# Editing a minibinder against Pseudomonas Tdi1

The target was the T6SS immunity protein Tdi1 C-terminal domain-containing protein from Pseudomonas.

Target sequence: MLVFDFSTPGSIGPLCFGMPRGQVRALLGETVHTFKKTSFSVNTTDAFHQADLHAYYDVNDGLKGVEFFEGSKFLWQGNALIGKTYADLKKYLLLKQAVFSPDDCGVDAHELGLGFYIPDFSDEGDSAIVKCIYLDLSVVDSTGGGSL

Starting binder: MISEEDLKKAFKILKKVVDKYLEKYPPEAESNVAQRRFVQAILDEFEERVKERGIKLFSKDEERRRKVRKILQEVIKKMLRPFFPSLDDPRFQ

Co-folded model of the target and the binder:
């Protein structure tokens, strides 16, 4: 089973921004379910049920983002954050000196391209569980050195 | 404590904000995180417009305010469901 360890914006494990859809499918090597996710989607989404992730593509069939669910092997520098509490996520974001913005149902770390879906945050606060993580692969390294 | 007349005004404001966002600001990304951000943006603008009109729908007490926002999130999700069938289920295909 492939492990998807995030360390540097623009890639995740063997996947990178702009990778052709055929190459993504070849790397993952499992049966794919393909569907249009919203009325506004510019392309179809590939669901990889074994890896427990969705791949999103731009109009040129280039990989633009990946969304990871609780069965996935997503890691951020070795830390599996899906299934952790918001309190644990917040501690890790502070440890990484990431700039982040919480809202009613999640957290965004825009400079890293990371978004965290925490649907029960309004009811459960710090105890609410990270349900899925989206990585926008079009976000690349900050060259200014200001990321905290 | 909110009058029936003020509730009707609030609902008209909500419909206008939802229609505006569907027409002018549809989300470019289709991930569940992007859909969350879209609902949030609608809710934030709705709250601002309600405050501008003097409609007392949102409490200054943060816990009560969050409860109202949660109810409105569910209302907005129902209004958006024809366009975003995965709003309640991130794995929906």
């Amino acid at each position: 089973m492939l492990v998807f360890d995030f360390s540097t914006p623009g890639s995740i494990g063997p996947l990178c921004f702009g990778m052709p859809r055929g190459q993504v499918r070849a790397l993952l090597g499992e049966t794919v379910h393909t569907f249009k996710k919203t009325s506004f989607s510019v392309n179809t989404t590939d669901a990889f049920h074994q890896a427990d992730l969705h791949a999103y593509y731009d109009v040129n069939d280039g990989l633009k983002g990946v969304e990871f669910f609780e069965g996935s092997k997503f890691l951020w520098q070795g830390n599996a954050l899906i299934g952790k509490t918001y309190a644990d996520l917040k501690k890790y974001l502070l440890l990484k000196q990431a700039v982040f913005s919480p809202d009613d149902c999640g957290v965004d770390a825009h400079e890293l391209g990371l978004g965290f879906y925490i649907p029960d945050f309004s009811d459960e606060g710090d105890s609410a569980i990270v349900k899925c993580i989206y990585l926008d692969l079009s976000v690349v390294d900050s060259t200014g050195g200001g990321s905290l | 404590m909110i009058s029936e007349e003020d509730l009707k005004k609030a609902f008209k404001i909500l419909k206008k904000v939802v229609d505006k966002y569907l027409e002018k600001y549809p989300p470019e990304a289709e991930s569940n995180v992007a859909q969350r951000r879209f609902v949030q943006a609608i809710l934030d603008e709705f709250e601002e417009r309600v405050k501008e009109r003097g409609i007392k729908l949102f409490s200054k007490d943060e816990e009560r305010r969050r409860k109202v926002r949660k109810i409105l999130q569910e209302v907005i999700k129902k209004m958006l469901r024809p366009f975003f069938p995965s709003l309640d289920d991130p794995r929906f295909q």

All structures here were computed, and the effects on binding are predictions that have not been tested in the lab.

Round 1. Binding was examined for the F92R variant, and the predicted result was a gain over the starting design. Position 92 lies in the binder's C-terminal loop, where neither phenylalanine nor arginine kept a consistent contact with the target, so the contacts did not explain the gain. A charged side chain may simply suit this spot better than an oily ring. The variant became the working design.

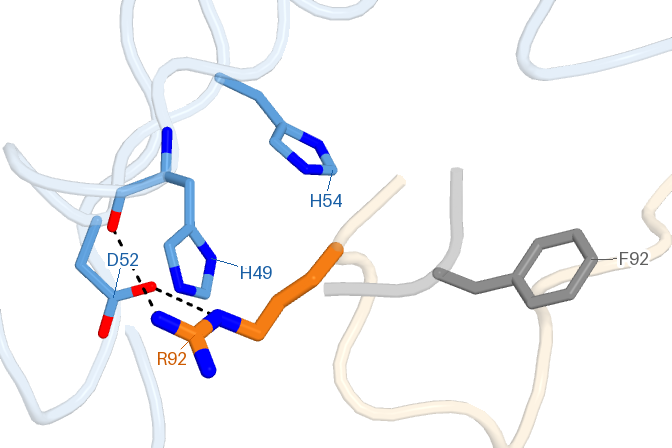
F92R near target His49, Asp52 and His54, with the old binder overlaid on the new pose, the old side chain in gray, the new one in orange and target residues in blue. Throughout, dashed lines are the polar contacts of just the one model drawn; some don't hold up in repeat predictions, and the text doesn't count them.

Round 2. In the models, Q40A+L43I+K70N appeared to be neutral for binding. In helix 2, the binder's Gln40 had rested against target Asp103 and Asp104 and hydrogen-bonded to the Asp104 backbone, whereas alanine only grazed Asp103. Ile43 lost leucine's faint contact with Asp104. In helix 3, Asn70 formed a hydrogen bond to target Asp123, which lysine had only brushed. Gains and losses may have canceled, or these positions may matter little. The working design stayed as it was.

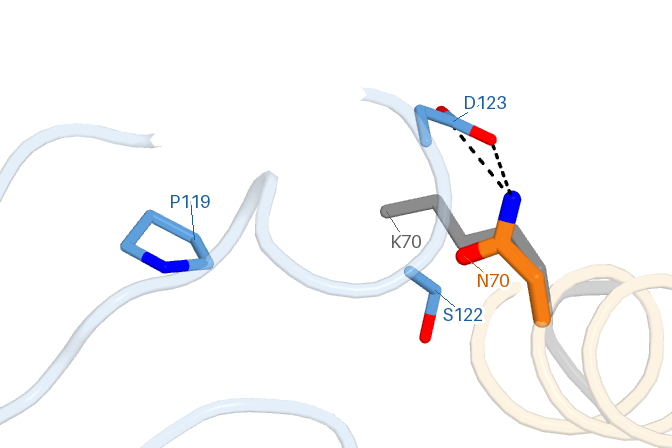
K70N beside target Pro119, Ser122 and Asp123.

Round 3. Let's talk about S31F+Q40H+K70R. It was predicted to hurt binding badly. Phe31, in the loop before the binder's helix 2, lay against target Tyr56 and Tyr134 as serine had. His40 traded glutamine's contacts for one with target Cys105, and Arg70 formed a salt bridge with target Asp123. Elsewhere, hydrogen bonds from binder Asn32 to target Glu67 and from binder Gln73 to target Asp104 disappeared. The bulky ring may have nudged the binder out of place, though any of the edits could have contributed. None was kept.

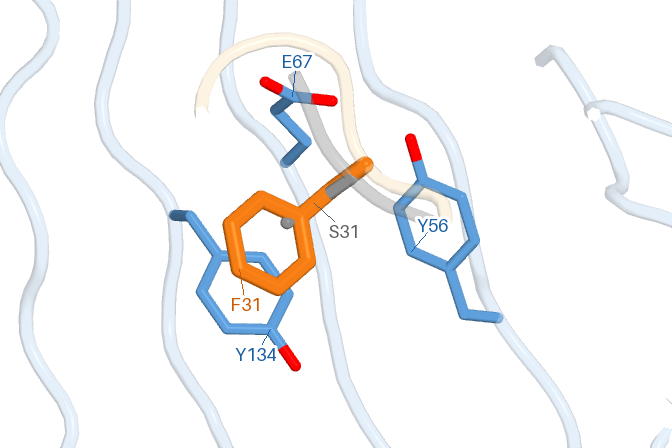
S31F among target Tyr56, Glu67 and Tyr134.

Round 4. For E30R+P85A+Q93A, the computed result was a large loss in binding relative to the working design. The binder's loop residue Glu30 had formed a salt bridge with target Lys64 while touching Lys37, Ser41 and Tyr56. Arginine retained only the Lys37 contact, and a positive charge near these lysines is a plausible cause of the loss. The other edits, in the C-terminal loop, affected only faint contacts: Ala85 still skimmed target Lys37, and Ala93 fell away from the target. The set was discarded.

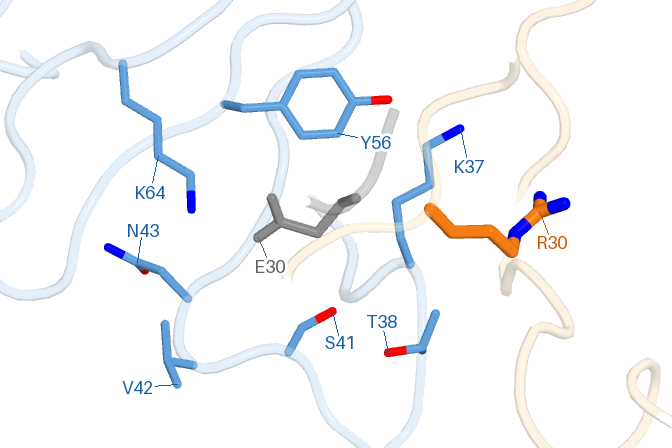
E30R with target Lys37, Ser41, Tyr56 and Lys64 among its neighbors.

Round 5. According to the prediction, S31T appeared to compromise binding severely. Threonine met target Tyr56 and Tyr134 just as the binder's serine had, so the contacts alone offered no explanation. Threonine adds only a methyl group, which suggests that this position has little room or that the loop needs a shape serine adopts more easily. Either reading would also fit the phenylalanine of round 3. Ser31 stayed.

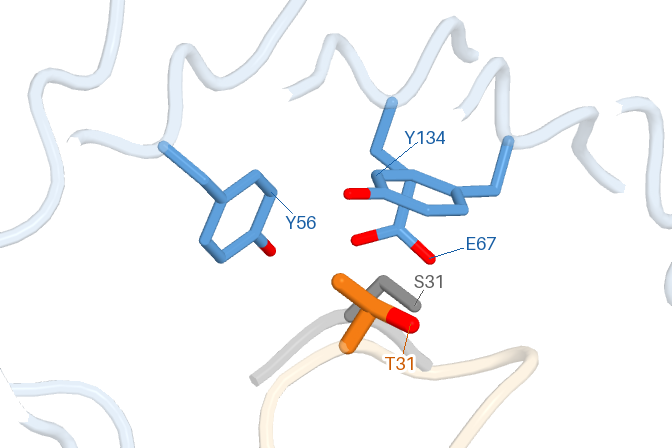
S31T alongside target Tyr56, Glu67 and Tyr134.

Round 6. Next came P26M+R36N+F83L, which was expected to weaken binding sharply. From helix 2, the binder's Arg36 had formed salt bridges with target Asp103 and Asp108 and lain along Cys105, Gly106 and Tyr117. Short, neutral asparagine engaged only Tyr117, through a hydrogen bond and close contact. Met26 in helix 1 and Leu83 in helix 3 both still touched target Phe40. Removing a long cation from an acidic patch seems the likeliest problem, although it was not tested alone. The edits were dropped.

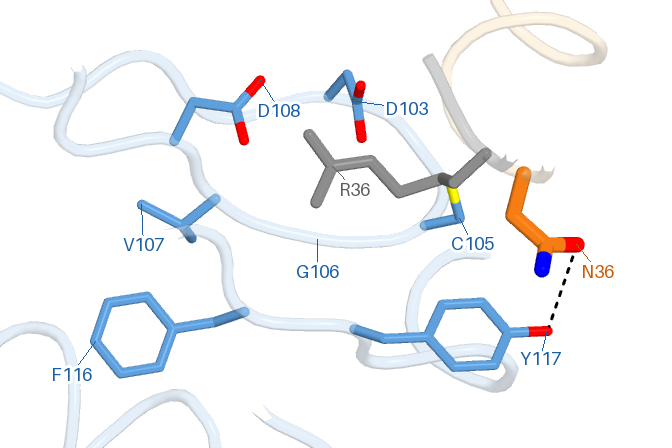
R36N facing target Asp103, Cys105, Asp108 and Tyr117.

Round 7. Binding was modeled for E30I+Q35H+R36Y, and it fell far below that of the working design. The variant could not be placed reliably on the target, so its new contacts were unknown. It gave up the charges that had paired binder Glu30 with target Lys64 and binder Arg36 with target Asp103 and Asp108, which may explain the result. Gln35, in helix 2, had only skirted target Lys37 and Thr38. Nothing was carried forward.

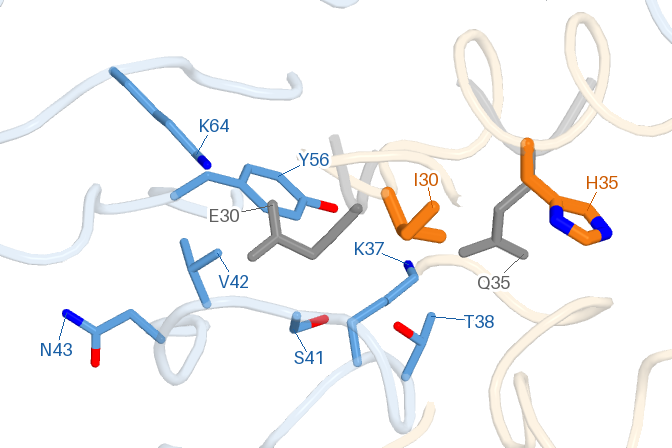
E30I and Q35H in the region of target Lys37, Thr38, Tyr56 and Lys64.

Round 8. In the calculations, P27K+N32A+Q93Y appeared to boost binding. At the binder's C-terminus, Gln93 had made only glancing contacts. Tyrosine settled against target His33, Phe35, Ala47 and His49 and hydrogen-bonded to His49, a natural fit for a ring with a polar tip. Lys27 in helix 1 reached target Phe40 and Val42, where proline had just grazed Phe40. Ala32, at the start of helix 2, lost asparagine's side-chain hydrogen bond to target Glu67 but kept the backbone one. The tyrosine is an appealing explanation, but the credit could not be divided. All three edits entered the working design.

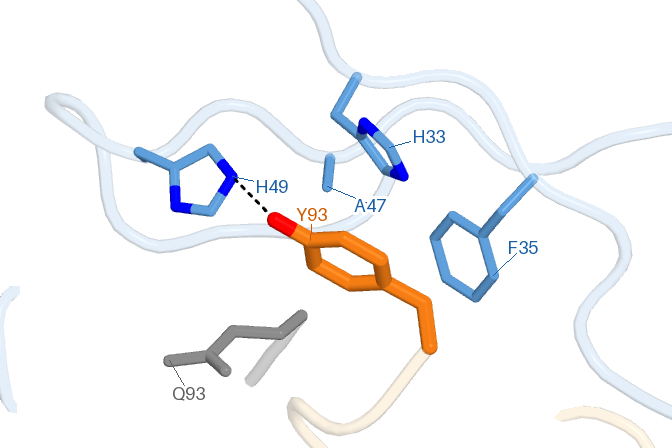
Q93Y with target His33, Phe35, Ala47 and His49, the old binder overlaid on the new pose.

Round 9. Consider K27M, which was predicted to leave binding about the same. Methionine lay against target Phe40 and Val42, as the binder's lysine had. Both side chains are long and flexible, so this contact probably relies on their nonpolar stretch more than on charge. The working design kept Lys27.

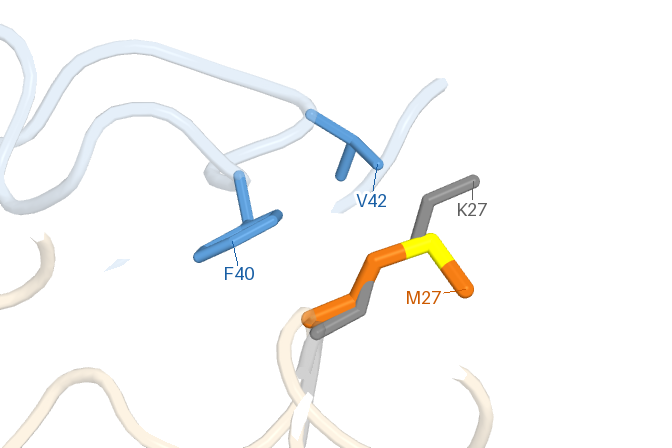
K27M next to target Phe40 and Val42.

Round 10. With P26K+D44N+R91K, the computed result was a gain in binding over the working design. Lys26 took over proline's contact with target Phe40, and position 44 in helix 2 had no lasting target contact before or after. In the C-terminal loop, Lys91 kept arginine's salt bridge with target Asp52 and its contact with Phe69 but lost the bridge to Glu70. Binder Gln40 gained a hydrogen bond to target Asp104, while several other contacts faded. These shifts did not clearly account for the gain, though a more positive binder might suit the target's acidic patches. The variant became the working design.

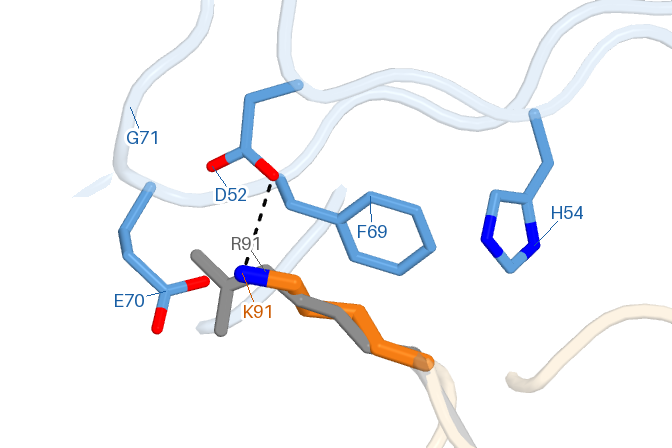
R91K near target Asp52, Phe69 and Glu70.

Round 11. As modeled, E74D+F83K+S86D appeared to weaken binding. Position 74 in helix 3 remained without a regular target partner. Lys83 still touched target Phe40, though a lysine may cover that ring less well than phenylalanine does. Loop residue Asp86 gained a salt bridge with target Lys37, which serine had only brushed. Meanwhile, binder Glu30 lost its contact with that lysine, hinting at competition, and binder Tyr93 lost its hydrogen bond to target His49. The edits were set aside.

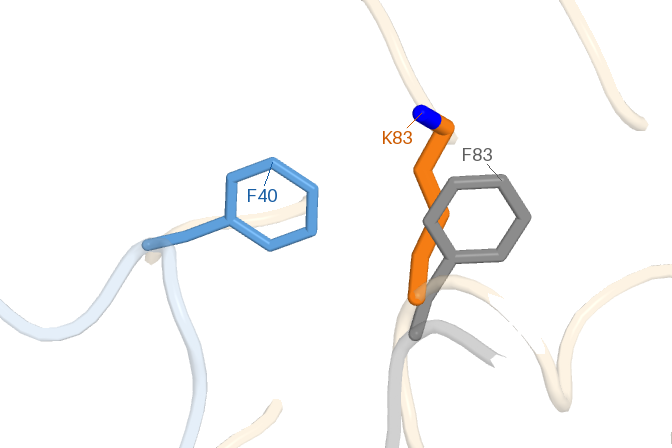
F83K beside target Phe40.

Round 12. Now for S31P+R69L+F84L, which was predicted to do heavy damage to binding. Pro31 still met target Tyr56 and Tyr134, but its rigid ring may have disturbed a loop position that had already responded poorly to threonine. In helix 3, Leu69 could not maintain arginine's salt bridge with target Asp104. Loop residue Leu84 lost the hold that phenylalanine had on target Thr38 and Phe40. Each edit had a plausible cost, and none was kept.

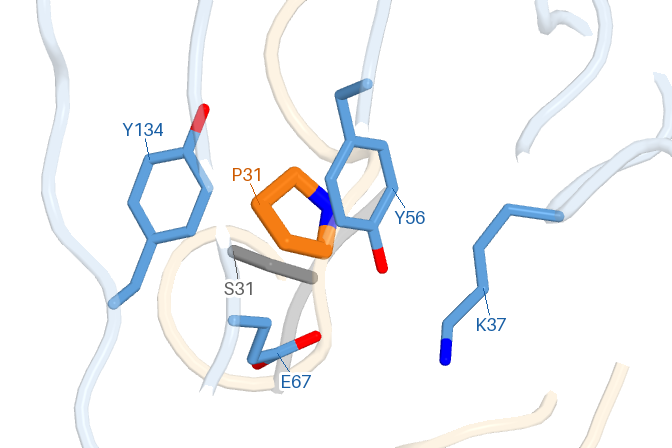
S31P with target Lys37, Tyr56, Glu67 and Tyr134.

Round 13. For A29S+E30K+Q35R, predicted binding showed a steep loss relative to the working design. The binder's Lys30 gave up glutamate's salt bridge with target Lys64 and its hydrogen bond to Ser41, and only skimmed Lys37 and Tyr56. Arg35 brought another positive charge close to target Lys37, while Ser29 lost alanine's faint contact with target Thr38. As in round 4, repulsion from this basic patch is a reasonable inference. The working design was unchanged.

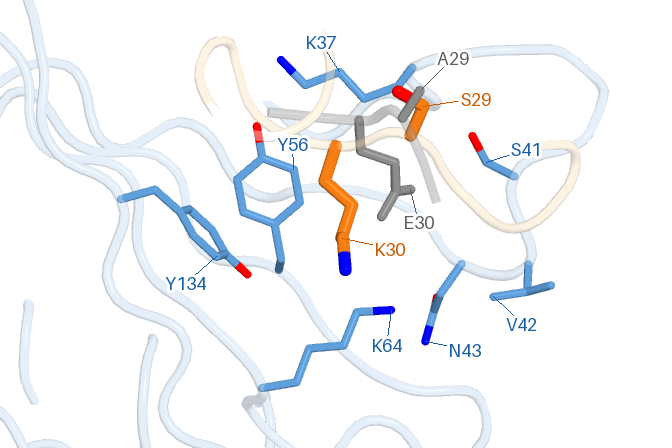
E30K and A29S near target Lys37, Ser41, Tyr56 and Lys64.

Round 14. By the computed estimate, R36V+Q73H+K91R appeared to compromise binding. The binder's Val36 still touched target Cys105 and Tyr117, but lost arginine's salt bridges with Asp103 and Asp108 and its hydrogen bonds to the backbone of Val107 and Phe116. His73 in helix 3 lost glutamine's hydrogen bond to target Asp104. Arg91 regained the bridge to target Glu70, which apparently did not make up for these losses. The set was not adopted.

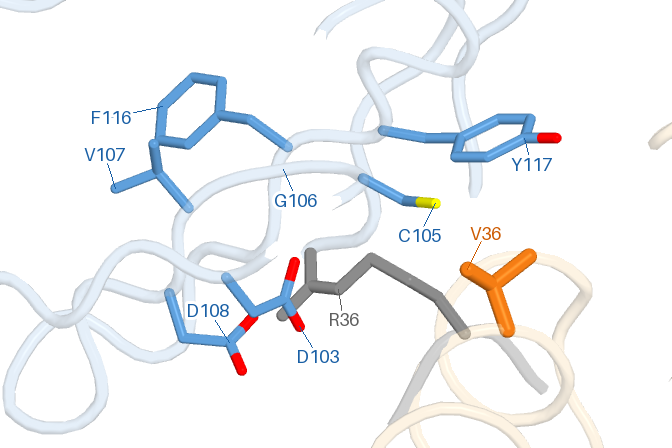
R36V among target Asp103, Cys105, Val107, Asp108, Phe116 and Tyr117.

Round 15. Let's look at Q40N. It was predicted to make little difference to binding. The binder's shorter asparagine still touched target Asp103 but lost glutamine's hydrogen bonds to Asp104. Together with the alanine of round 2, this suggests that those bonds contributed little. Gln40 stayed.

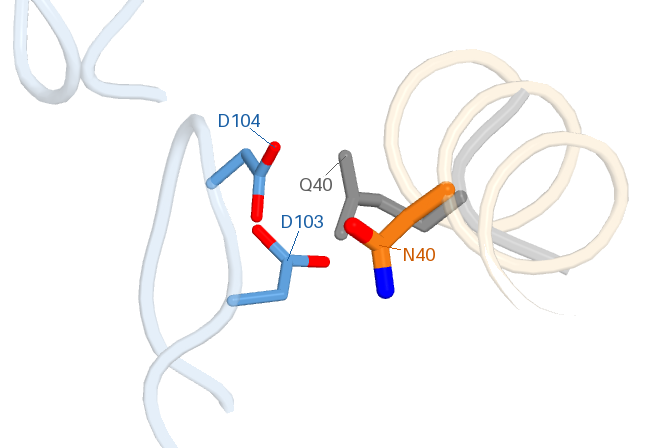
Q40N beside target Asp103 and Asp104.

The best design overall came from round 10 and carried P26K+P27K+N32A+D44N+R91K+F92R+Q93Y. It had a confidently modeled interface and was predicted to bind far better than the starting design.

Final binder: MISEEDLKKAFKILKKVVDKYLEKYKKEAESAVAQRRFVQAILNEFEERVKERGIKLFSKDEERRRKVRKILQEVIKKMLRPFFPSLDDPKRY

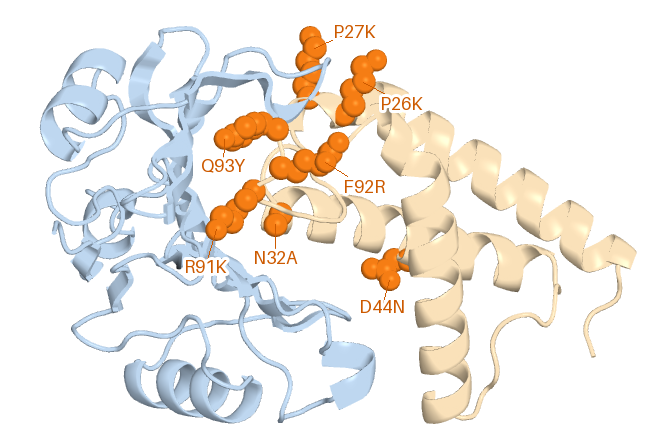
The final complex, with the target in pale blue, the binder in pale orange and the side chains that differ from the start as orange spheres.

For this target, the predictions favored charges matched patch by patch. On the binder, that meant acidic Glu30 facing target Lys37 and Lys64, and long, basic Arg36 reaching target Asp103 and Asp108. Binder Arg37, Arg69 and Lys91 added salt bridges to target Asp108, Asp104 and Asp52, respectively. The models also favored a small serine at binder position 31, against target Tyr56 and Tyr134. The best design placed aromatic rings at 83 and 84 by target Phe40, and a tyrosine at 93 by target Phe35 and His49. Arginine was preferred to phenylalanine at 92, while position 27 accepted methionine and position 40 accepted shorter side chains.

The predictions argued against even a modest increase in bulk at binder position 31, positive charge near target Lys37 and Lys64, and loss of Glu30 or Arg36. Of these warnings, only the first rested on an edit tested alone.